Designing a minibinder against BLOC-1 subunit 7 from Chloropicon

An arginine ringed by the binder's glutamates stands out on the helical surface of the target, biogenesis of lysosome-related organelles complex 1 (BLOC-1) subunit 7 from Chloropicon. The starting design is a 68-residue minibinder with two helices. All structures and effects described here are computed predictions, and real binding may differ.

Target sequence: MSSTTATETPTSSGRGKGIGAEEGEKQLTQEIVNVIDTSVEECHSEVSLVLESQQELQKSLHRLGGEVQKIFQRLPRSEVAGQTAKIPVLRRRCQRLGTKVKDIQERLSRIATIAESIPSENA

Starting binder: NNGVSGGDVDDYEEAKEDVKDTLRKIISQLNTILSLLEAMPKKSKEIKEIIEETKDYIKELKEIIADL

Computed backbone of the complex, before any changes:
């Protein structure tokens, strides 16, 4: 066994030659795990920064809605006929953009959730 | 002081400028988001789509400013 130790059998097929292969494979596996862990951490951090920036964007979009309403309320009578169609179109474009930005935020939040749920096998 | 405009037209123009200023702020915020997304080292198809959509929204916001 000591020889025996372990001698022979098994498996050692490749014992002398396999040792380098086993160490190389373990090092490659560890390298792949390290790259995956780094990529997950960077993706989560980058998406979190984007989500924080989107909170400020949502505040600005909410403010925009109120400011567009002020245009509509302050439209002078001399402009009503010329502006009647333009201002509702402006409101709809801003509302549609707000919906599209919210959709982006939801997609990014799902990506961040997936990145957090990727298992990290630290052992 | 006496430069106070007394007209509804000045209030209307002020409201339009407020909208333009907020649109410019939103464009700046979207450019920041775009820079963060473009700096990601690996980009999924969904991230690449979000990047292109964000560029389209910036373009539309600039068109809205130009139309005001």
């Amino acid at each position: 066994m000591s020889s025996t130790t372990a001698t022979e059998t098994p498996t050692s097929s490749g014992r002398g030659k396999g040792i380098g292969a086993e160490e190389g494979e373990k090092q490659l596996t560890q390298e792949i795990v390290n790259v995956i862990d780094t990529s997950v951490e960077e993706c989560h951090s980058e998406v979190s920064l984007v989500l924080e920036s989107q909170q400020e964007l949502q505040k600005s979009l909410h403010r925009l809605g109120g400011e567009v309403q002020k245009i509509f309320q302050r439209l002078p009578r001399s402009e009503v006929a010329g502006q009647t169609a333009k201002i509702p179109v402006l409101r709809r474009r801003c509302q549609r953009l707000g919906t599209k930005v919210k959709d982006i935020q939801e997609r990014l939040s799902r990506i961040a959730t997936i990145a957090e749920s990727i298992p990290s096998e630290n052992a | 002081n006496n430069g106070v405009s007394g007209g509804d037209v000045d209030d209307y123009e002020e409201a339009k400028e407020d909208v333009k200023d907020t649109l410019r702020k939103i464009i700046s915020q979207l450019n920041t988001i775009l820079s963060l997304l473009e700096a990601m080292p690996k980009k999924s198809k969904e991230i690449k789509e979000i990047i292109e959509e964000t560029k389209d929204y910036i373009k539309e916001l600039k068109e809205i400013i130009a139309d005001l």

The binder's first helix follows a largely nonpolar strip from target Val50 to Pro76. Its second helix meets target Leu90 to Ile111, a stretch that includes Arg93 and that ringed arginine, Arg107. Each step alters the working design, the best binder so far, and is judged against it.

Step 1. The substitution p.Glu53Trp replaces a binder glutamate that pairs with target Arg107 but lies near the like-charged Asp103. Predicted recognition of the target equals that of the working design, which is kept. The tryptophan rests against target Ile104 and Arg107, while binder Met40 loses target Cys43. New packing and relief from repulsion may offset the lost salt bridge.

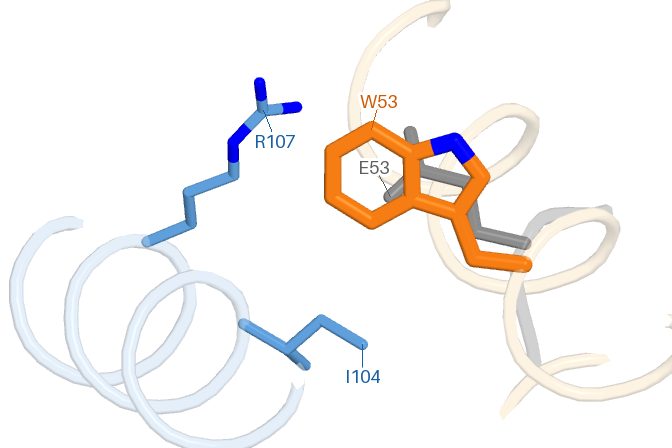
The p.Glu53Trp site with target Ile104 and Arg107, showing the old side chain in gray, the new in orange and target residues in blue. These views use one predicted model apiece and draw its polar contacts as dashes; only those that persist from model to model count as bonds in the text.

Step 2. Binder Glu60 forms a salt bridge with target Arg93 and leans on Leu97. Engineered into the working design, p.Glu60Arg is predicted to loosen binding and is dropped. The new arginine only grazes target Arg93, probably because this positively charged neighborhood repels it.

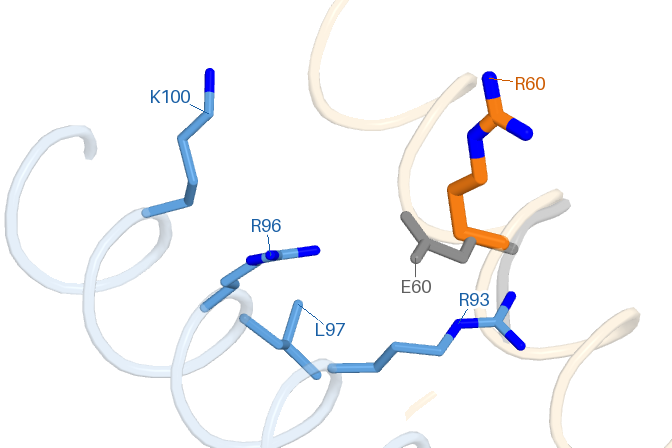
The p.Glu60Arg site with target Arg93, Arg96, Leu97 and Lys100.

Step 3. The pair p.Tyr12Asn + p.Ile47Val changes a binder tyrosine lying against target Ile71, Arg74, Leu75 and Pro76, and an isoleucine touching target Ile111. It is unfavorable for predicted binding and is discarded. Both smaller side chains make only faint contact, and binder Lys16 and Val19 lose target Ile71, although hydrogen bonds involving the backbone appear elsewhere. Reduced packing is a likely cause, but neither substitution can be blamed alone.

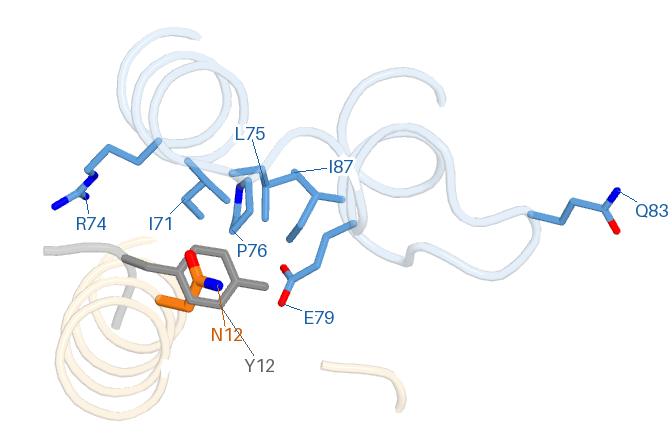
The p.Tyr12Asn site with target Ile71, Arg74, Leu75, Pro76 and Glu79.

Step 4. In p.Tyr12Gln + p.Ile50Asp, the same tyrosine changes along with binder Ile50, which nestles among target Ile104, Arg107 and Leu108. Predicted recognition is far poorer than in the working design, and the pair is rejected. No reliable placement of the binder emerges. Losing the ring and pushing a charge against nonpolar side chains could each contribute.

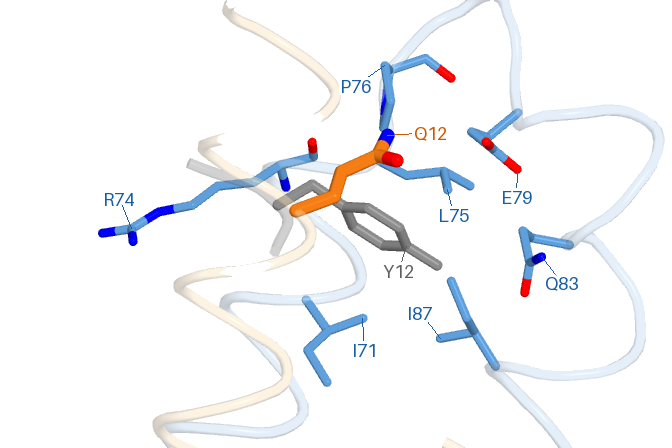
The p.Tyr12Gln variant laid onto the earlier pose, with target Ile71, Arg74, Leu75 and Pro76.

Step 5. Binder Gln29 touches target Leu57 and hydrogen-bonds to Ser60, while binder Ile33 contacts target Val50, Ser53 and Gln54. Introducing p.Gln29Ile + p.Ile33Val roughly preserves predicted binding, so the working design stays. The binder adopts a different pose, however, with Ile29 against target Ser39, Glu42 and Cys43, and Val33 brushing target Ile36 and Ser39. The tie therefore says little about how these side chains suit the original site.

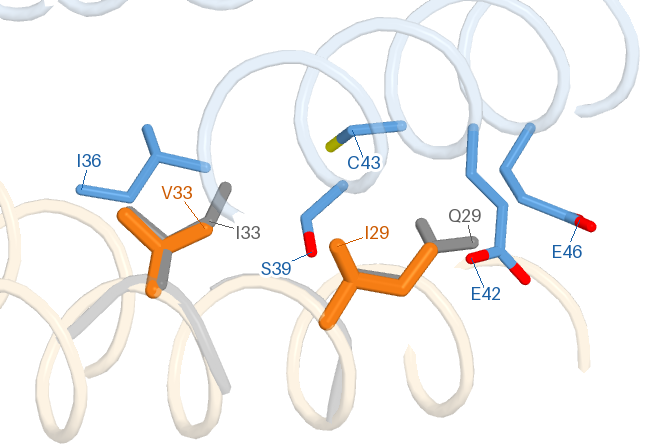
The p.Gln29Ile + p.Ile33Val sites with target Ile36, Ser39, Glu42 and Cys43, the old binder laid onto the new pose.

Step 6. The pair p.Leu36Gln + p.Glu49Asp alters a first-helix leucine resting on target Leu49 and Val50, and a second-helix glutamate paired with target Arg107. It is favorable for predicted binding and becomes the working design. Gln36 keeps the leucine's contacts and adds a hydrogen bond to target Ser53, whereas the shorter Asp49 scarcely reaches the arginine. Binder Ile33 also gains target Leu57, and binder Met40 gains target Val47. Glutamine plausibly suits this partly polar spot, though the credit cannot be divided between the substitutions.

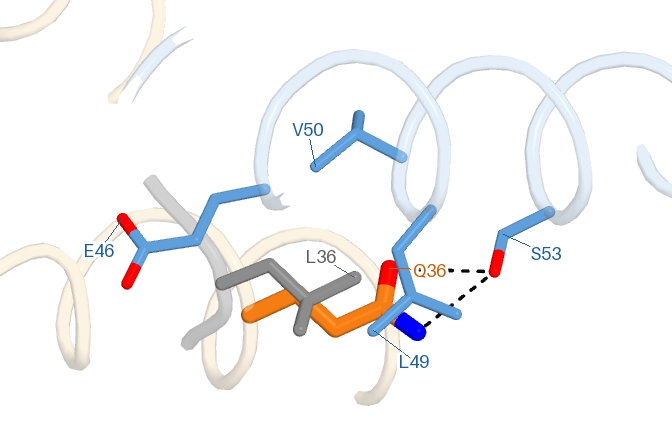
The p.Leu36Gln site with target Glu46, Leu49, Val50 and Ser53.

Step 7. The substitution p.Glu60Gln removes the charge with which binder Glu60 pairs with target Arg93. Predicted recognition matches that of the working design, which stands. The glutamine makes only glancing contact with target Arg93 and Lys100. This salt bridge seems dispensable, suggesting that the arginine in step 2 suffered from its own charge or bulk.

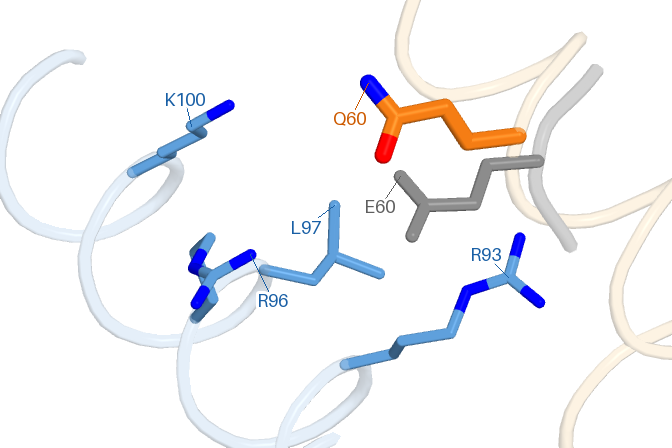
The p.Glu60Gln site with target Arg93, Arg96, Leu97 and Lys100.

Step 8. Ala15, in the binder's first helix, sits against target Lys70 and Ile71. Built into the working design, p.Ala15Gln leaves predicted binding about the same and is not retained. The glutamine keeps only target Ile71, while binder Tyr12 loses target Pro76 and binder Lys16 loses target Ile71. A longer side chain apparently fits without offering an advantage.

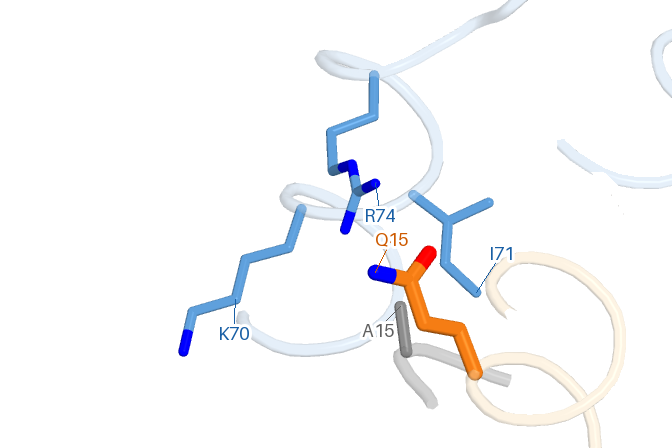
The p.Ala15Gln site with target Lys70, Ile71 and Arg74.

Step 9. The substitution p.Glu46Trp replaces a binder glutamate that pairs with target Arg107 and touches Ile111. It is neutral for predicted binding and is set aside. The ring lies on target Leu108 and Ile111, but binder Ile47 loses target Ile111 and binder Ile33 loses target Leu57. As in step 1, nonpolar contact may compensate for a salt bridge.

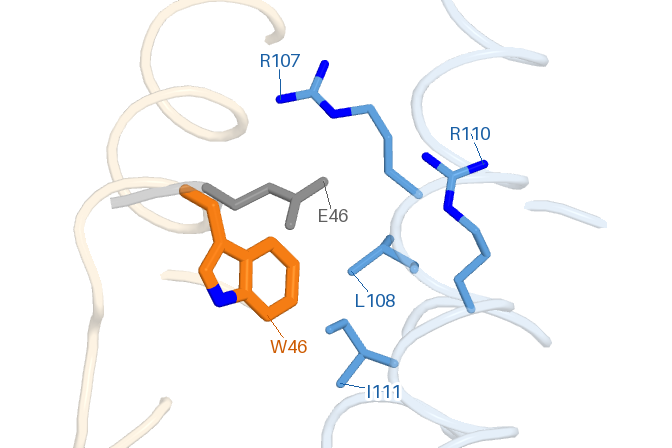
The p.Glu46Trp site with target Arg107, Leu108, Arg110 and Ile111.

Step 10. The substitution p.Leu61Phe enlarges a second-helix binder residue that contacts target Leu97. Predicted recognition improves over the working design, and the change is carried forward. The phenylalanine still rests on target Leu97, while binder Glu60 gives up its salt bridge to target Arg93. The ring may fill this nonpolar space better, though the contacts alone do not explain the gain.

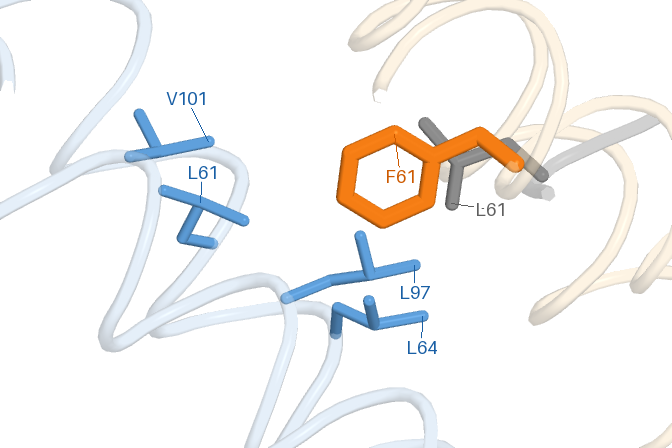
The p.Leu61Phe site with target Leu61, Leu64, Leu97 and Val101.

Step 11. Binder Glu60 now only leans on target Leu97. Engineered into this working design, p.Glu60Arg is predicted to loosen binding greatly and is rejected. The arginine finds no stable partner, the pose shifts, and binder Tyr12, Lys16 and Val19 lose target Pro76, Ile71 and Val68, respectively. With no salt bridge left to break, repulsion from target Arg93 and Lys100 is a plausible explanation.

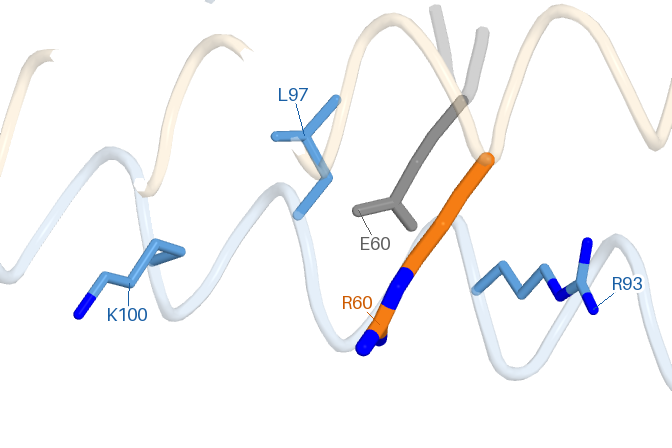
The p.Glu60Arg site with target Arg93, Leu97 and Lys100.

Step 12. The substitution p.Ile33Arg puts a charge where the binder meets target Ser53, Gln54 and Leu57. It is neutral for predicted binding and is not adopted. The arginine lies along target Val50 and Gln54. Binder Gln36 loses target Leu49 and its hydrogen bond to Ser53, and binder Glu63 no longer pairs with target Arg93. Arginine's long hydrocarbon stem may partly stand in for isoleucine.

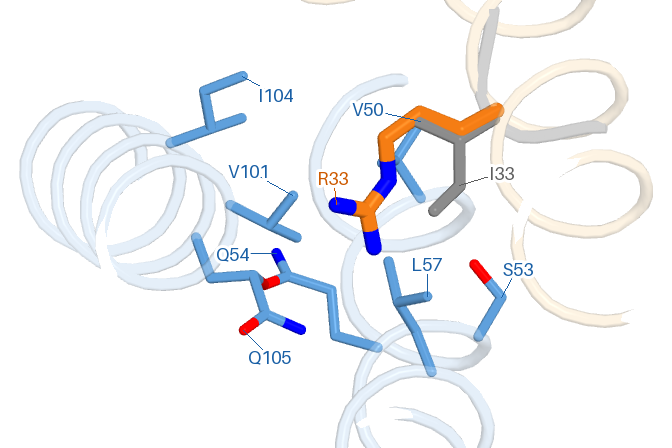
The p.Ile33Arg site with target Val50, Ser53, Gln54 and Leu57.

Step 13. The substitution p.Lys42Thr changes a binder loop residue that just brushes target Glu42. Predicted recognition is level with the working design, which remains in place. The threonine makes no lasting contact, while distant binder Asp11 comes to rest on target Arg74. This loop position probably contributes little.

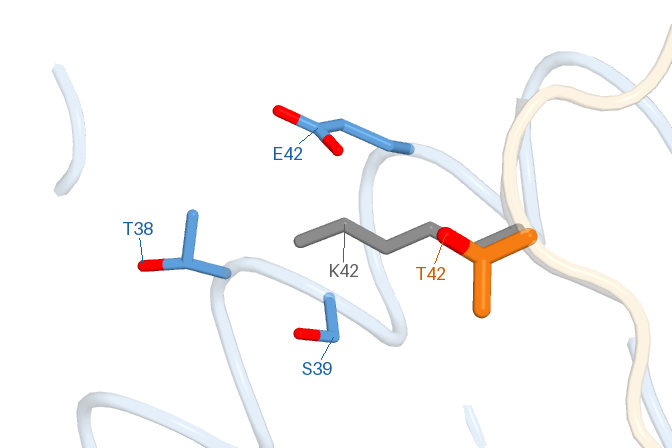
The p.Lys42Thr site with target Thr38, Ser39 and Glu42.

Step 14. Glu63, late in the binder's second helix, forms a salt bridge with target Arg93. Introducing p.Glu63Ser is predicted to tighten binding, and the variant becomes the working design. The serine hydrogen-bonds to the same arginine. Since binder Asp67 already offers a countercharge, a short, neutral partner may hold the arginine with less acidic crowding and less loss of flexibility.

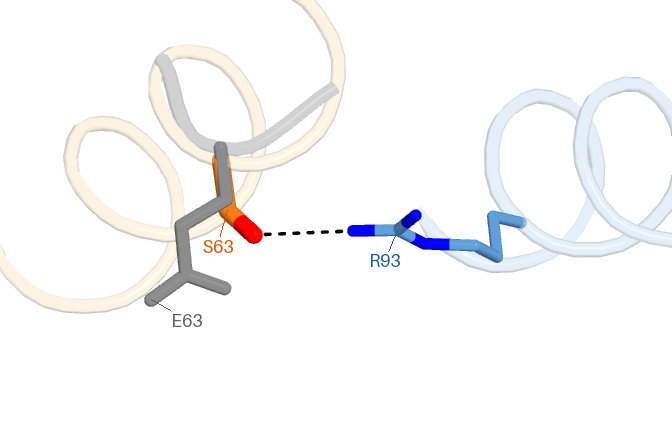
The p.Glu63Ser site with target Arg93.

Step 15. The pair p.Glu46Arg + p.Glu53Arg reverses the charges of the binder glutamates paired with target Arg107, which also lie near target Ile111 and Asp103, respectively. It is strongly unfavorable for predicted binding and is discarded. The binder has no dependable pose. Each glutamate could singly give way to tryptophan, so the likely problem is added positive charge around target Arg107, or losing both acids together.

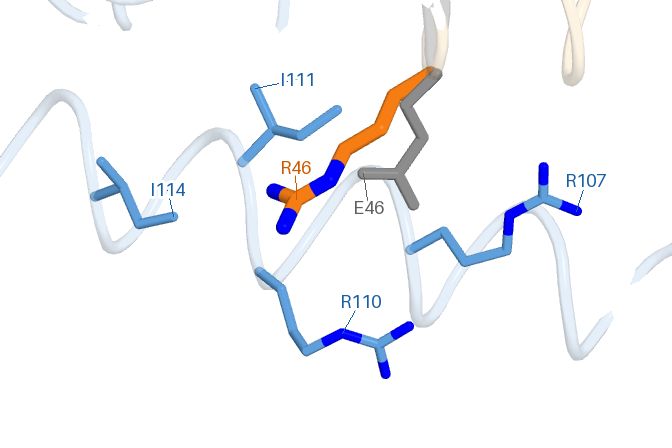
The p.Glu46Arg variant laid onto the earlier pose, with target Arg107, Arg110, Ile111 and Ile114.

Step 16. In p.Tyr12Phe + p.Tyr57Ile, both binder tyrosines change. Tyr12 covers target Ile71, Arg74, Leu75 and Pro76 and now hydrogen-bonds to Gln83, while Tyr57 contacts target Leu97, Lys100 and Ile104. Predicted recognition is about equal to that of the working design, which is kept. Phe12 retains most of the packing and touches target Gln83 without the hydrogen bond. Ile57 trades target Ile104 for Val101, and binder Phe61 loses a contact with target Leu61. Nonpolar bulk seems to matter more than either hydroxyl.

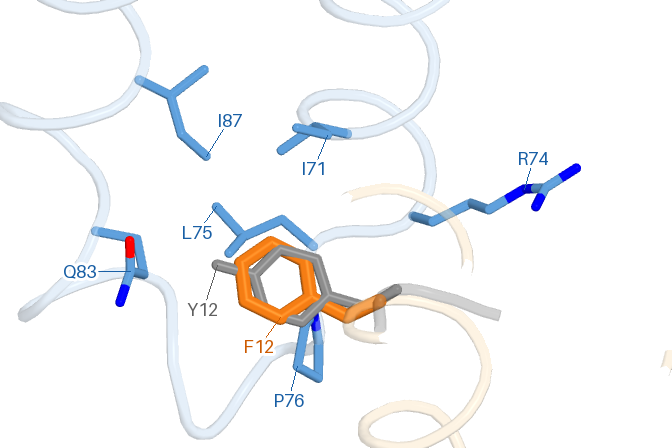
The p.Tyr12Phe site with target Ile71, Arg74, Leu75, Pro76 and Gln83.

The best design overall comes from step 14 and carries p.Leu36Gln + p.Glu49Asp + p.Leu61Phe + p.Glu63Ser. Its interface is confidently modelled, and its predicted binding is far better than at the start.

Final binder: NNGVSGGDVDDYEEAKEDVKDTLRKIISQLNTILSQLEAMPKKSKEIKDIIEETKDYIKEFKSIIADL

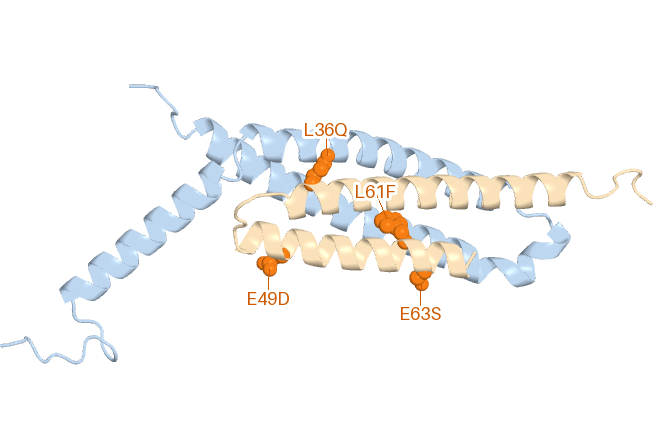
The final complex, with the target in pale blue, the binder in pale orange and side chains that differ from the start as orange spheres.

The predictions favor nonpolar packing along both binder helices. In the first, an aromatic ring at position 12 covers the patch around target Ile71 and Pro76, while Val19, Leu23, Ile26 and Leu30 follow the strip from target Ile71 to Leu57. In the second, Ile47, Ile50, a bulky residue at 57 and phenylalanine at 61 cover the surface from target Ile111 to Leu97. Several of these roles rest on modelled contacts alone.

Among polar positions, the predictions favor binder Gln36 beside target Ser53, tested only together with Asp49, and binder Ser63 beside target Arg93. Acids at binder positions 46 and 53 suit target Arg107, though either can be exchanged for tryptophan, and position 60 accepts glutamate or glutamine. They disfavor arginine at 60, arginines at both 46 and 53, and, judging from paired substitutions, a polar amide at 12 combined with a smaller or charged residue at 47 or 50.